# Refining a nanobody against a Photorhabdus protein

The target is a protein, or possibly one domain of a protein, listed as Photorhabdus luminescens subsp. laumondii TTO1 complete genome segment 17/17.

Target sequence: MINEQDIYERIKQVLANAPRNQYTAELHLQMIKYADELKNITAKDFCEGVGLTQSFGTEFSKMRNLTQRLKTAGLNTDLL

Starting nanobody, numbered sequentially along the chain: QVQLVESGGGLVRPGGSLRLSCAASGSTIIILEYGWYRQAPGKQRELVARIFNRDDPDYADSVKGRFTISRDNAKNAVYLQMNSLKPEDTAVYYCNADAGLGGDEEYWGQGTQVTVSS

Backbone model:
Amino acid sequence: MINEQDIYERIKQVLANAPRNQYTAELHLQMIKYADELKNITAKDFCEGVGLTQSFGTEFSKMRNLTQRLKTAGLNTDLL
Amino acid sequence: QVQLVESGGGLVRPGGSLRLSCAASGSTIIILEYGWYRQAPGKQRELVARIFNRDDPDYADSVKGRFTISRDNAKNAVYLQMNSLKPEDTAVYYCNADAGLGGDEEYWGQGTQVTVSS
């Protein structure tokens, strides 16, 4: 069973260690990594769960929409 | 929605030290960057120090080696240790918090007075 709160805590941990110039790139990678597990989550709920401002909600929607094509092209999300 | 409350200001002699504290409350939003700014009478507000995430600090040249910024994410707090204070450091010091990068989700405290005088 997928636990959304565990996912949010893992993302928080990764982001807390990101340098300023890599923060957005790391956030995008985390959104892609968990896109399938979070497919039924609204952008609003994602931002609240991770502790992000709602301005990042568009980024979540974009990264989730890209993930299927990236996986078809060969991306292994388990390695992110 | 985020409220910032500064403390630790006061009157101190040249060469002395003060420690400023700022506590963030009122939201579960993660603060990405804290900063301390200061404004002396008749001057523009200037950056003193800022810290991104856990330990990525940046300082104004005028305070390097004398001031140290730190943060405690468990307490949602940021601190400024000010050593070797000079009369030129006299100002109102403001706490700043940015949750959105680039200032879109930026918050300011009301300020605390620091006076360095004989």
């Amino acid at each position: 069973m997928i636990n959304e709160q565990d996912i949010y805590e893992r993302i928080k941990q990764v982001l807390a260690n990101a340098p300023r110039n890599q923060y957005t790139a790391e956030l995008h990678l985390q959104m892609i990594k968990y896109a399938d597990e979070l497919k039924n989550i609204t952008a609003k709920d994602f931002c609240e769960g991770v502790g992000l401002t709602q301005s990042f909600g568009t980024e979540f929607s974009k990264m989730r929409n890209l993930t299927q094509r990236l996986k078809t092209a060969g991306l292994n999300t388990d390695l992110l | 929605q985020v409220q910032l409350v500064e403390s630790g200001g006061g009157l101190v002699r040249p060469g002395g030290s003060l420690r400023l504290s700022c506590a963030a409350s009122g939201s579960t939003i993660i603060i990405l960057e804290y900063g301390w700014y200061r404004q002396a009478p008749g001057k523009q507000r200037e950056l003193v120090a800022r810290i991104f995430n856990r330990d990525d600090p940046d300082y104004a040249d005028s305070v390097k080696g004398r001031f140290t910024i730190s943060r405690d994410n468990a307490k949602n707090a940021v601190y400024l240790q000010m050593n070797s204070l000079k009369p030129e450091d006299t100002a109102v010091y403001y706490c700043n918090a940015d949750a959105g990068l680039g200032g879109d989700e930026e918050y300011w405290g009301q300020g605390t007075q620091v006076t360095v005088s004989s």

Every structure and every change in binding described here comes from computation, not from experiment.

Step 1. The Ile30Asn and Phe52Asp variant looks, in prediction, like a far worse binder than the starting design. In the starting nanobody, Ile30 in CDR1 rests against the target's Gly51, and their backbones share a hydrogen bond. Phe52 in CDR2 lies against the target's Pro19, Arg20 and Tyr23. The variant cannot be placed reliably on the target, so its contacts are unknown. Replacing two hydrophobic side chains with polar ones probably removes useful packing, though the loss cannot be assigned to either swap alone. The starting design remains the current lead.

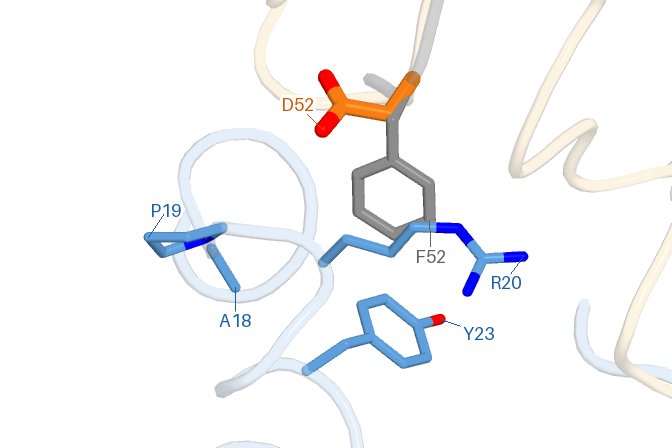
Phe52Asp, with the variant laid onto the earlier design's pose, showing the old side chain in gray, the new one in orange and target residues Ala18, Pro19, Arg20 and Tyr23 in blue. The close-ups each come from a single predicted structure, whose polar contacts are dashed; the text goes by what most predictions agree on, which may be fewer bonds.

Step 2. With Asp56Asn, Gly100Lys and Glu105Arg, the nanobody is expected to bind much less avidly than the current lead. Before the swaps, Asp56 in CDR2 has no lasting contact, while in CDR3 Gly100 grazes the target's Phe56 and Glu105 leans on the target's Thr53. No dependable pose emerges afterward. All three swaps make the binder more positive, which may suit a site containing the target's Arg20 poorly. None is kept.

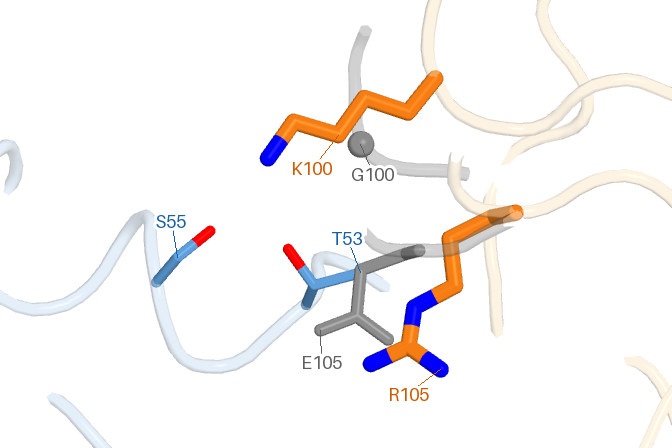
Glu105Arg and Gly100Lys, shown with target residues Thr53 and Ser55.

Step 3. With Leu32Phe, the modelled nanobody holds the target far less firmly than the current lead does. Leu32 in CDR1 sits against the target's Tyr23, and the variant has no trustworthy placement. Two aromatic rings can pair well, but phenylalanine is larger and flatter than leucine, and it plausibly fits this space badly. Because the swap comes alone, it shows that hydrophobicity is not enough at this position. Leu32 stays.

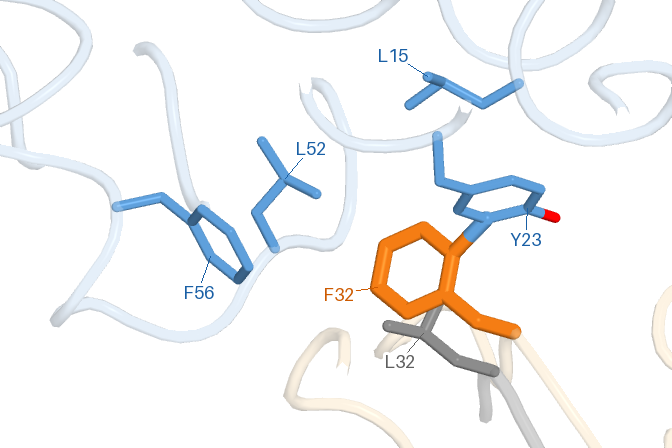
Leu32Phe, shown with target residues Leu15, Tyr23, Leu52 and Phe56.

Step 4. Predicted binding after Phe52Leu and Asp56Asn is sharply reduced relative to the current lead. Of these two CDR2 residues, only Phe52 steadily touches the target, spanning its Pro19, Arg20 and Tyr23. The variant's position is too uncertain to read new contacts. Leucine may be unable to cover that surface as a broad ring does, although an effect of removing the charge at binder position 56 cannot be excluded. Both swaps are dropped.

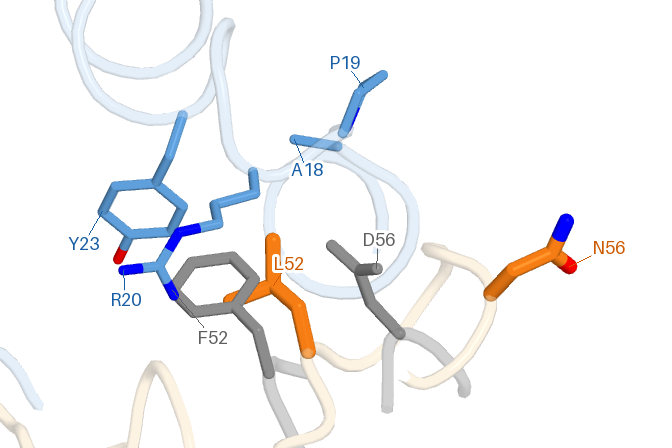
Phe52Leu and Asp56Asn, shown with target residues Ala18, Pro19, Arg20 and Tyr23.

Step 5. The Phe52Tyr, Asp56Ser and Ala99Phe variant is computed to be a much poorer binder than the current lead. Tyrosine keeps the ring that meets the target's Pro19, Arg20 and Tyr23, but adds a hydroxyl that needs room and a polar partner. Ala99 in CDR3 only brushes the target's Thr53 and Phe56, and phenylalanine adds considerable bulk there. Either swap could crowd the interface, and Asp56Ser also removes a charge. Without a reliable pose these explanations stay open, and the lead is unchanged.

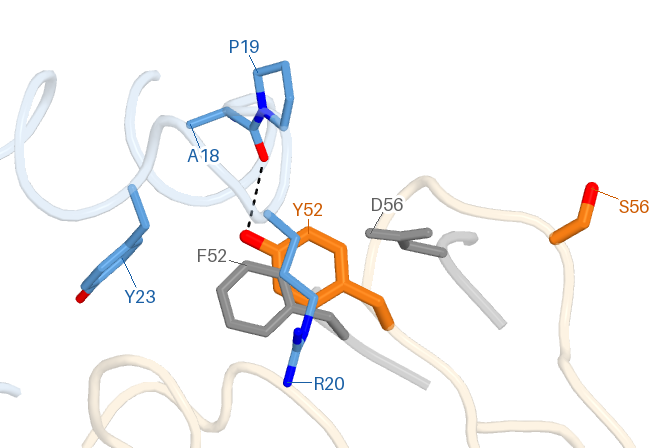
Phe52Tyr and Asp56Ser, shown with target residues Ala18, Pro19, Arg20 and Tyr23.

Step 6. With Ile30Pro, Arg54Tyr and Gly100Val, the prediction is that the nanobody may well bind far less avidly than the current lead. Ile30 has its backbone hydrogen bond with the target's Gly51, Arg54 in CDR2 skims the target's Ala16 and Asn17, and Gly100 lies at the edge of the target's Phe56. The variant finds no convincing arrangement on the target. Proline lacks an amide hydrogen and valine allows fewer backbone shapes than glycine, so distorted loops are one possible cause. The swaps are set aside.

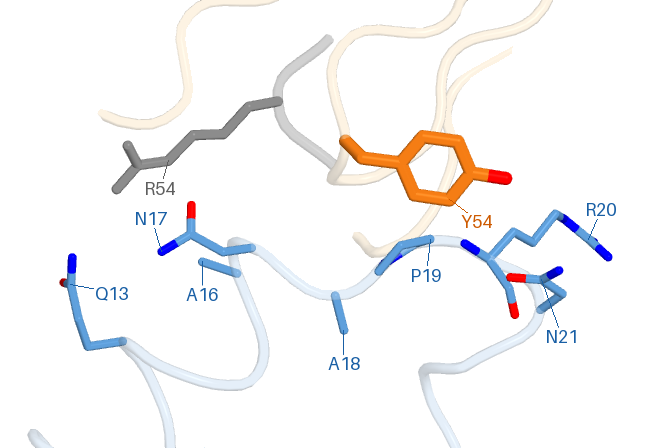
Arg54Tyr, with the variant laid onto the earlier design's pose, shown with target residues Gln13 and Ala16 through Asn21.

Step 7. With Ile29Thr and Glu105Asp, the nanobody is predicted to hold the target more firmly than the current lead. Ile29 in CDR1 and Glu105 in CDR3 both touch the target's Thr53. Their replacements keep those contacts, and Asp105 adds a hydrogen bond to that threonine. Aspartate is one carbon shorter than glutamate and may position its carboxylate better, although the contribution of Thr29 cannot be separated out. This variant becomes the current lead.

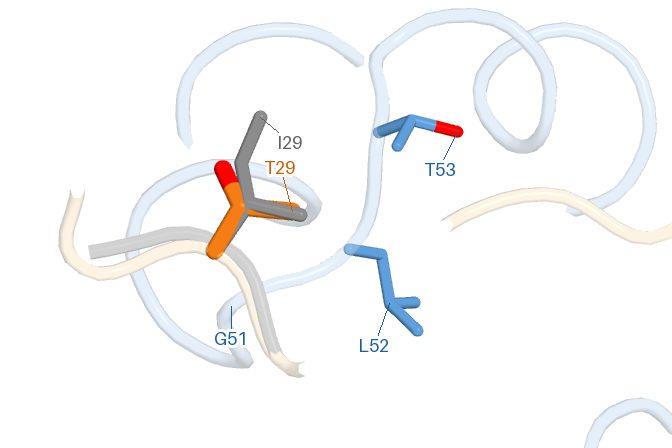
Ile29Thr, shown with target residues Gly51, Leu52 and Thr53.

Step 8. Computed binding after Ile30Ser falls far below that of the current lead. Ile30 both packs and hydrogen bonds with the target's Gly51, whereas the serine variant cannot be positioned with any certainty. Serine has the same backbone groups, so the loss suggests that the large hydrophobic side chain matters, perhaps by burying surface or by holding CDR1 in place. Ile30 is retained.

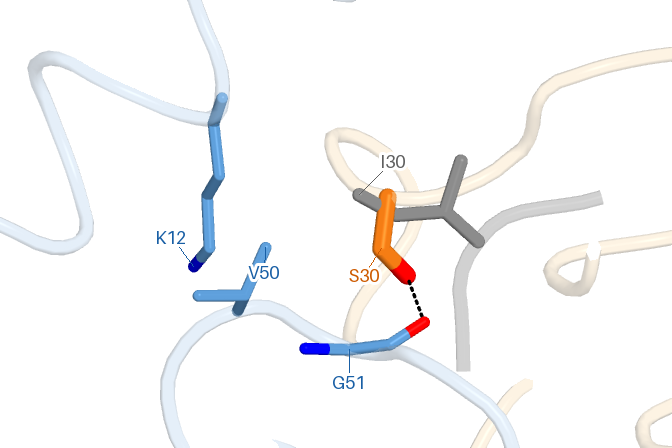
Ile30Ser, shown with target residues Lys12, Val50 and Gly51.

Step 9. The Asp55Asn variant looks like a worse binder than the current lead when modelled. In the lead, Asp55 in CDR2 rests on the target's Pro19 and hydrogen bonds to the backbone of its Arg20. Asn55 makes no persistent contact, and the binder's Arg50 now lies close to the target's Arg20, bringing two positive charges together. Aspartate and asparagine are nearly the same size, so the carboxylate probably matters, as a hydrogen bond acceptor and as a counterweight to nearby arginines. Asp55 stays.

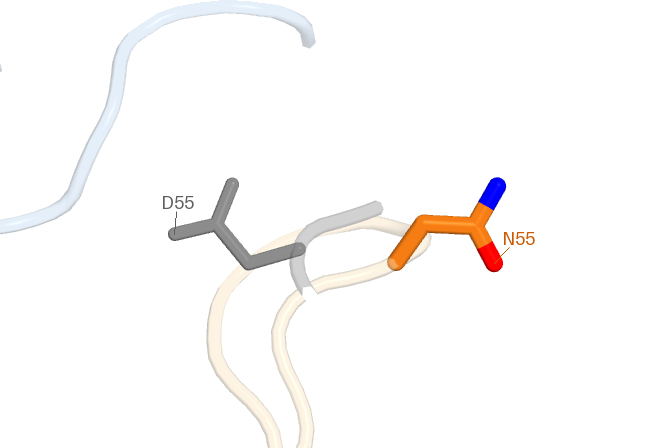
Asp55Asn, with the old binder laid onto the new pose and no target residue near enough to be drawn.

Step 10. With Ile30Leu, Asp55Val and Leu101His, the nanobody is expected to bind much less avidly than the current lead. The swaps alter three contacts at once: Ile30 with the target's Gly51, Asp55 with its Pro19 and Arg20, and Leu101 in CDR3 with its Tyr23. Leucine branches differently from isoleucine, valine has no side-chain acceptor, and histidine is more polar than leucine. Any of these could contribute, and there is no credible pose to distinguish them. None is carried forward.

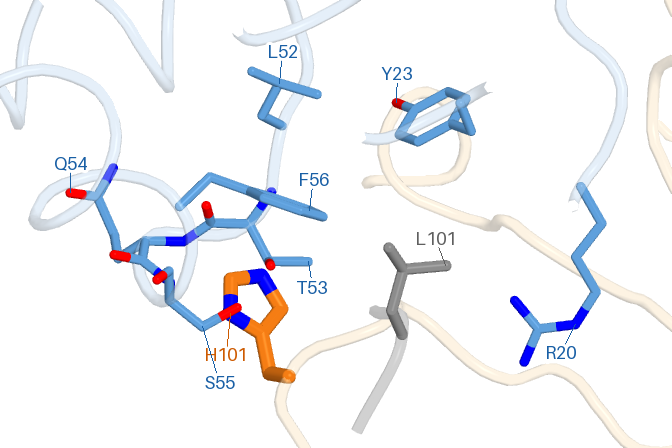
Leu101His, with the variant laid onto the earlier design's pose, shown with target residues Arg20, Tyr23 and Leu52 through Phe56.

Step 11. With Asp56Pro, the modelled nanobody grips the target more firmly than the current lead. Neither residue at this CDR2 position keeps a contact with the target, so direct interactions do not explain the gain. Elsewhere, the binder's Ile30 now reaches the target's Lys12, and the binder's Arg54 settles against the target's Asn17. Proline restricts the backbone and may steady CDR2 in a shape that seats the nanobody better. The variant becomes the current lead.

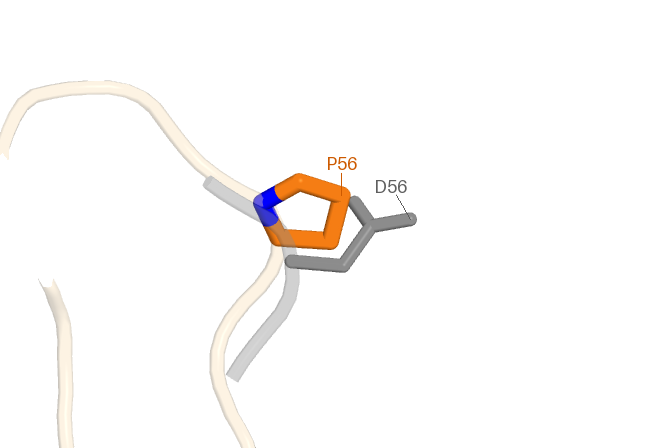
Asp56Pro, with no target residue near enough to be drawn.

Step 12. Predicted binding after Thr28Asn, Gly102Asp and Asp104Ser is improved over the current lead. Binder position 28 in CDR1 only grazes the target's Gly51 before and after, and position 104 in CDR3 has no stable contact in either form. Asp102, also in CDR3, forms a salt bridge with the target's Arg20, where glycine had no regular partner. That charge pair is the most visible explanation, though it is not tested alone. All three swaps join the current lead.

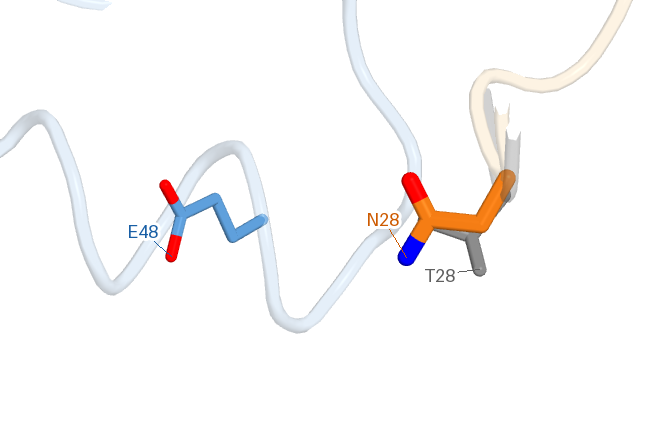
Thr28Asn, shown with target residue Glu48.

Step 13. The Asn53Arg and Arg54Tyr variant looks, by computation, like a far worse binder than the current lead. In the lead's CDR2, Asn53 hydrogen bonds to the target backbone at Leu15 and Ala18 and touches its Ala16, while Arg54 both packs and hydrogen bonds with the target's Asn17. Arg53 and Tyr54 merely lie against the target's Ala16, and the binder's Phe52 loses its contact with the target's Pro19. Simple packing seems a poor substitute for well-placed hydrogen bonds. Neither swap is kept.

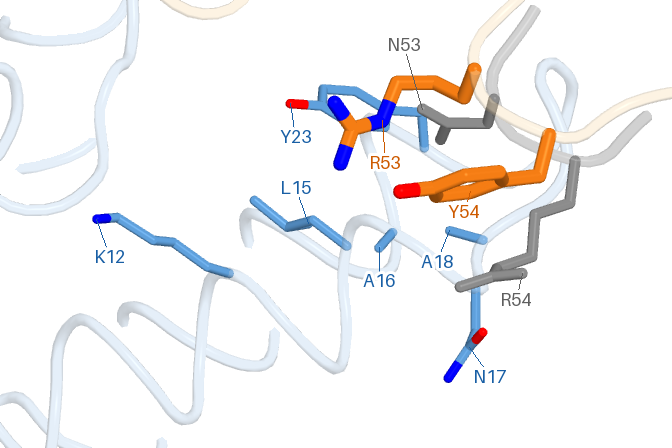
Asn53Arg and Arg54Tyr, shown with target residues Lys12, Leu15 through Ala18, and Tyr23.

Step 14. With Asn53Phe, the nanobody may well bind less avidly than the current lead, according to the prediction. The new ring touches the target's Ala16 and Tyr23, but cannot make asparagine's hydrogen bonds to the target backbone. The bond between the binder's Asp105 and the target's Thr53 also disappears. Together with the previous step, this suggests that binder position 53 suits a compact amide better than a large side chain. Asn53 stays.

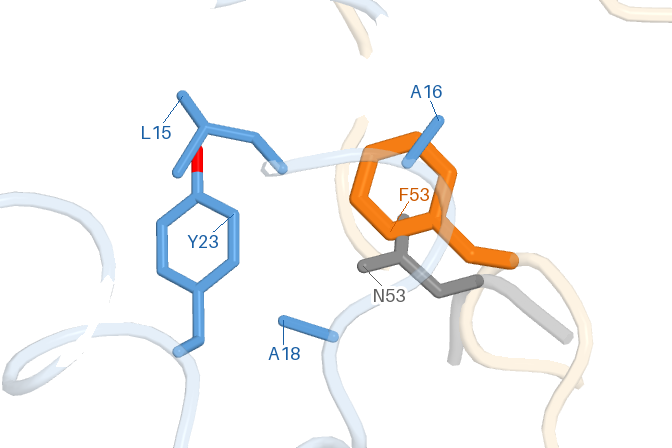
Asn53Phe, shown with target residues Leu15, Ala16, Ala18 and Tyr23.

Step 15. With Ile30Gly and Asp55Gly, the nanobody is computed to hold the target far less firmly than the current lead. The swaps remove the side chain that meets the target's Lys12 and Gly51, and the one that engages its Pro19 and Arg20. No well-defined complex results. Lost contacts and looser loops are both plausible causes, in keeping with the single swaps at these positions in steps 8 and 9. The lead is unchanged.

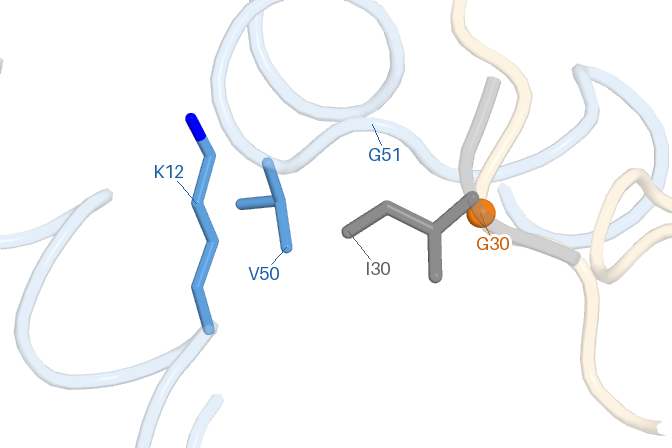
Ile30Gly, with the variant laid onto the earlier design's pose, shown with target residues Lys12, Val50 and Gly51.

Step 16. Expected binding after Asn28Gln, Phe52Ile and Asp102Glu is greatly reduced relative to the current lead. Asn28 has only a glancing contact with the target's Gly51, but Phe52 covers the target's Pro19, Arg20 and Tyr23, and Asp102 pairs with that same arginine. The variant's placement is unreliable. Losing the ring is a likely cause, since every variant that alters Phe52 fares badly, although the longer glutamate could also disturb the salt bridge. The swaps are dropped.

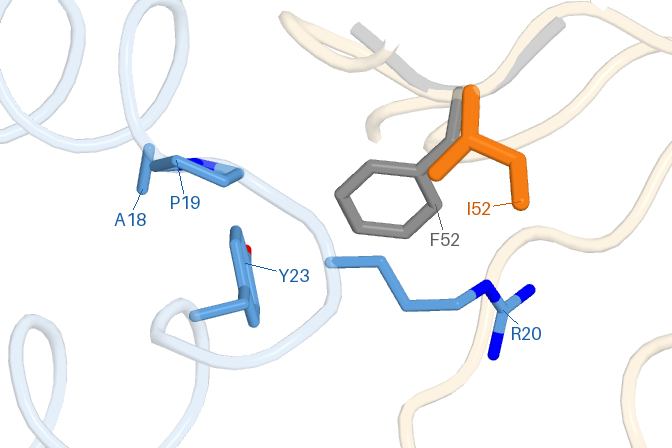
Phe52Ile, with the variant laid onto the earlier design's pose, shown with target residues Ala18, Pro19, Arg20 and Tyr23.

The best design overall is the lead from step 12, which carries Thr28Asn, Ile29Thr, Asp56Pro, Gly102Asp, Asp104Ser and Glu105Asp. It is predicted to bind far better than the starting nanobody, and its interface is modelled with confidence.

Final sequence: QVQLVESGGGLVRPGGSLRLSCAASGSNTIILEYGWYRQAPGKQRELVARIFNRDPPDYADSVKGRFTISRDNAKNAVYLQMNSLKPEDTAVYYCNADAGLDGSDEYWGQGTQVTVSS

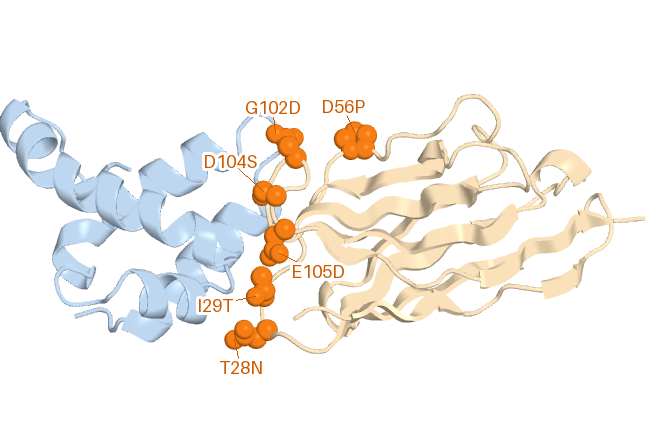
The whole final complex, with the target in pale blue, the binder in pale orange and the side chains that differ from the start as orange spheres.

For this target, the predictions favor closely fitted hydrophobic side chains supported by specific polar contacts. The binder's Leu32, Phe52 and Leu101 gather around the target's Tyr23, with Phe52 extending to the target's Pro19 and Arg20, and Leu101 to its Phe56. The binder's Ile30 covers the target's Lys12 and Gly51 and pairs with the backbone of the latter. Single swaps support keeping Ile30 and Leu32, whereas Phe52 and Leu101 are only ever changed alongside other residues.

Among polar contacts, the predictions favor acidic residues around the target's Arg20: the binder's Glu33 and Asp102 form salt bridges with it, and Asp55 bonds to its backbone. They also favor a small amide at binder position 53, facing the target backbone at Leu15 and Ala18. In the best design, the binder's Arg54 bonds to the target's Asn17, and Thr29 and the short, hydrogen-bonding Asp105 meet the target's Thr53. Proline at binder position 56 appears to help indirectly.

The changes to avoid, on these predictions, are an aromatic ring at binder position 32, a small polar residue at 30, a bulky side chain at 53 and loss of the carboxylate at 55. Replacing Phe52 or making the loops markedly more positive also looks risky, though that evidence comes only from combined swaps.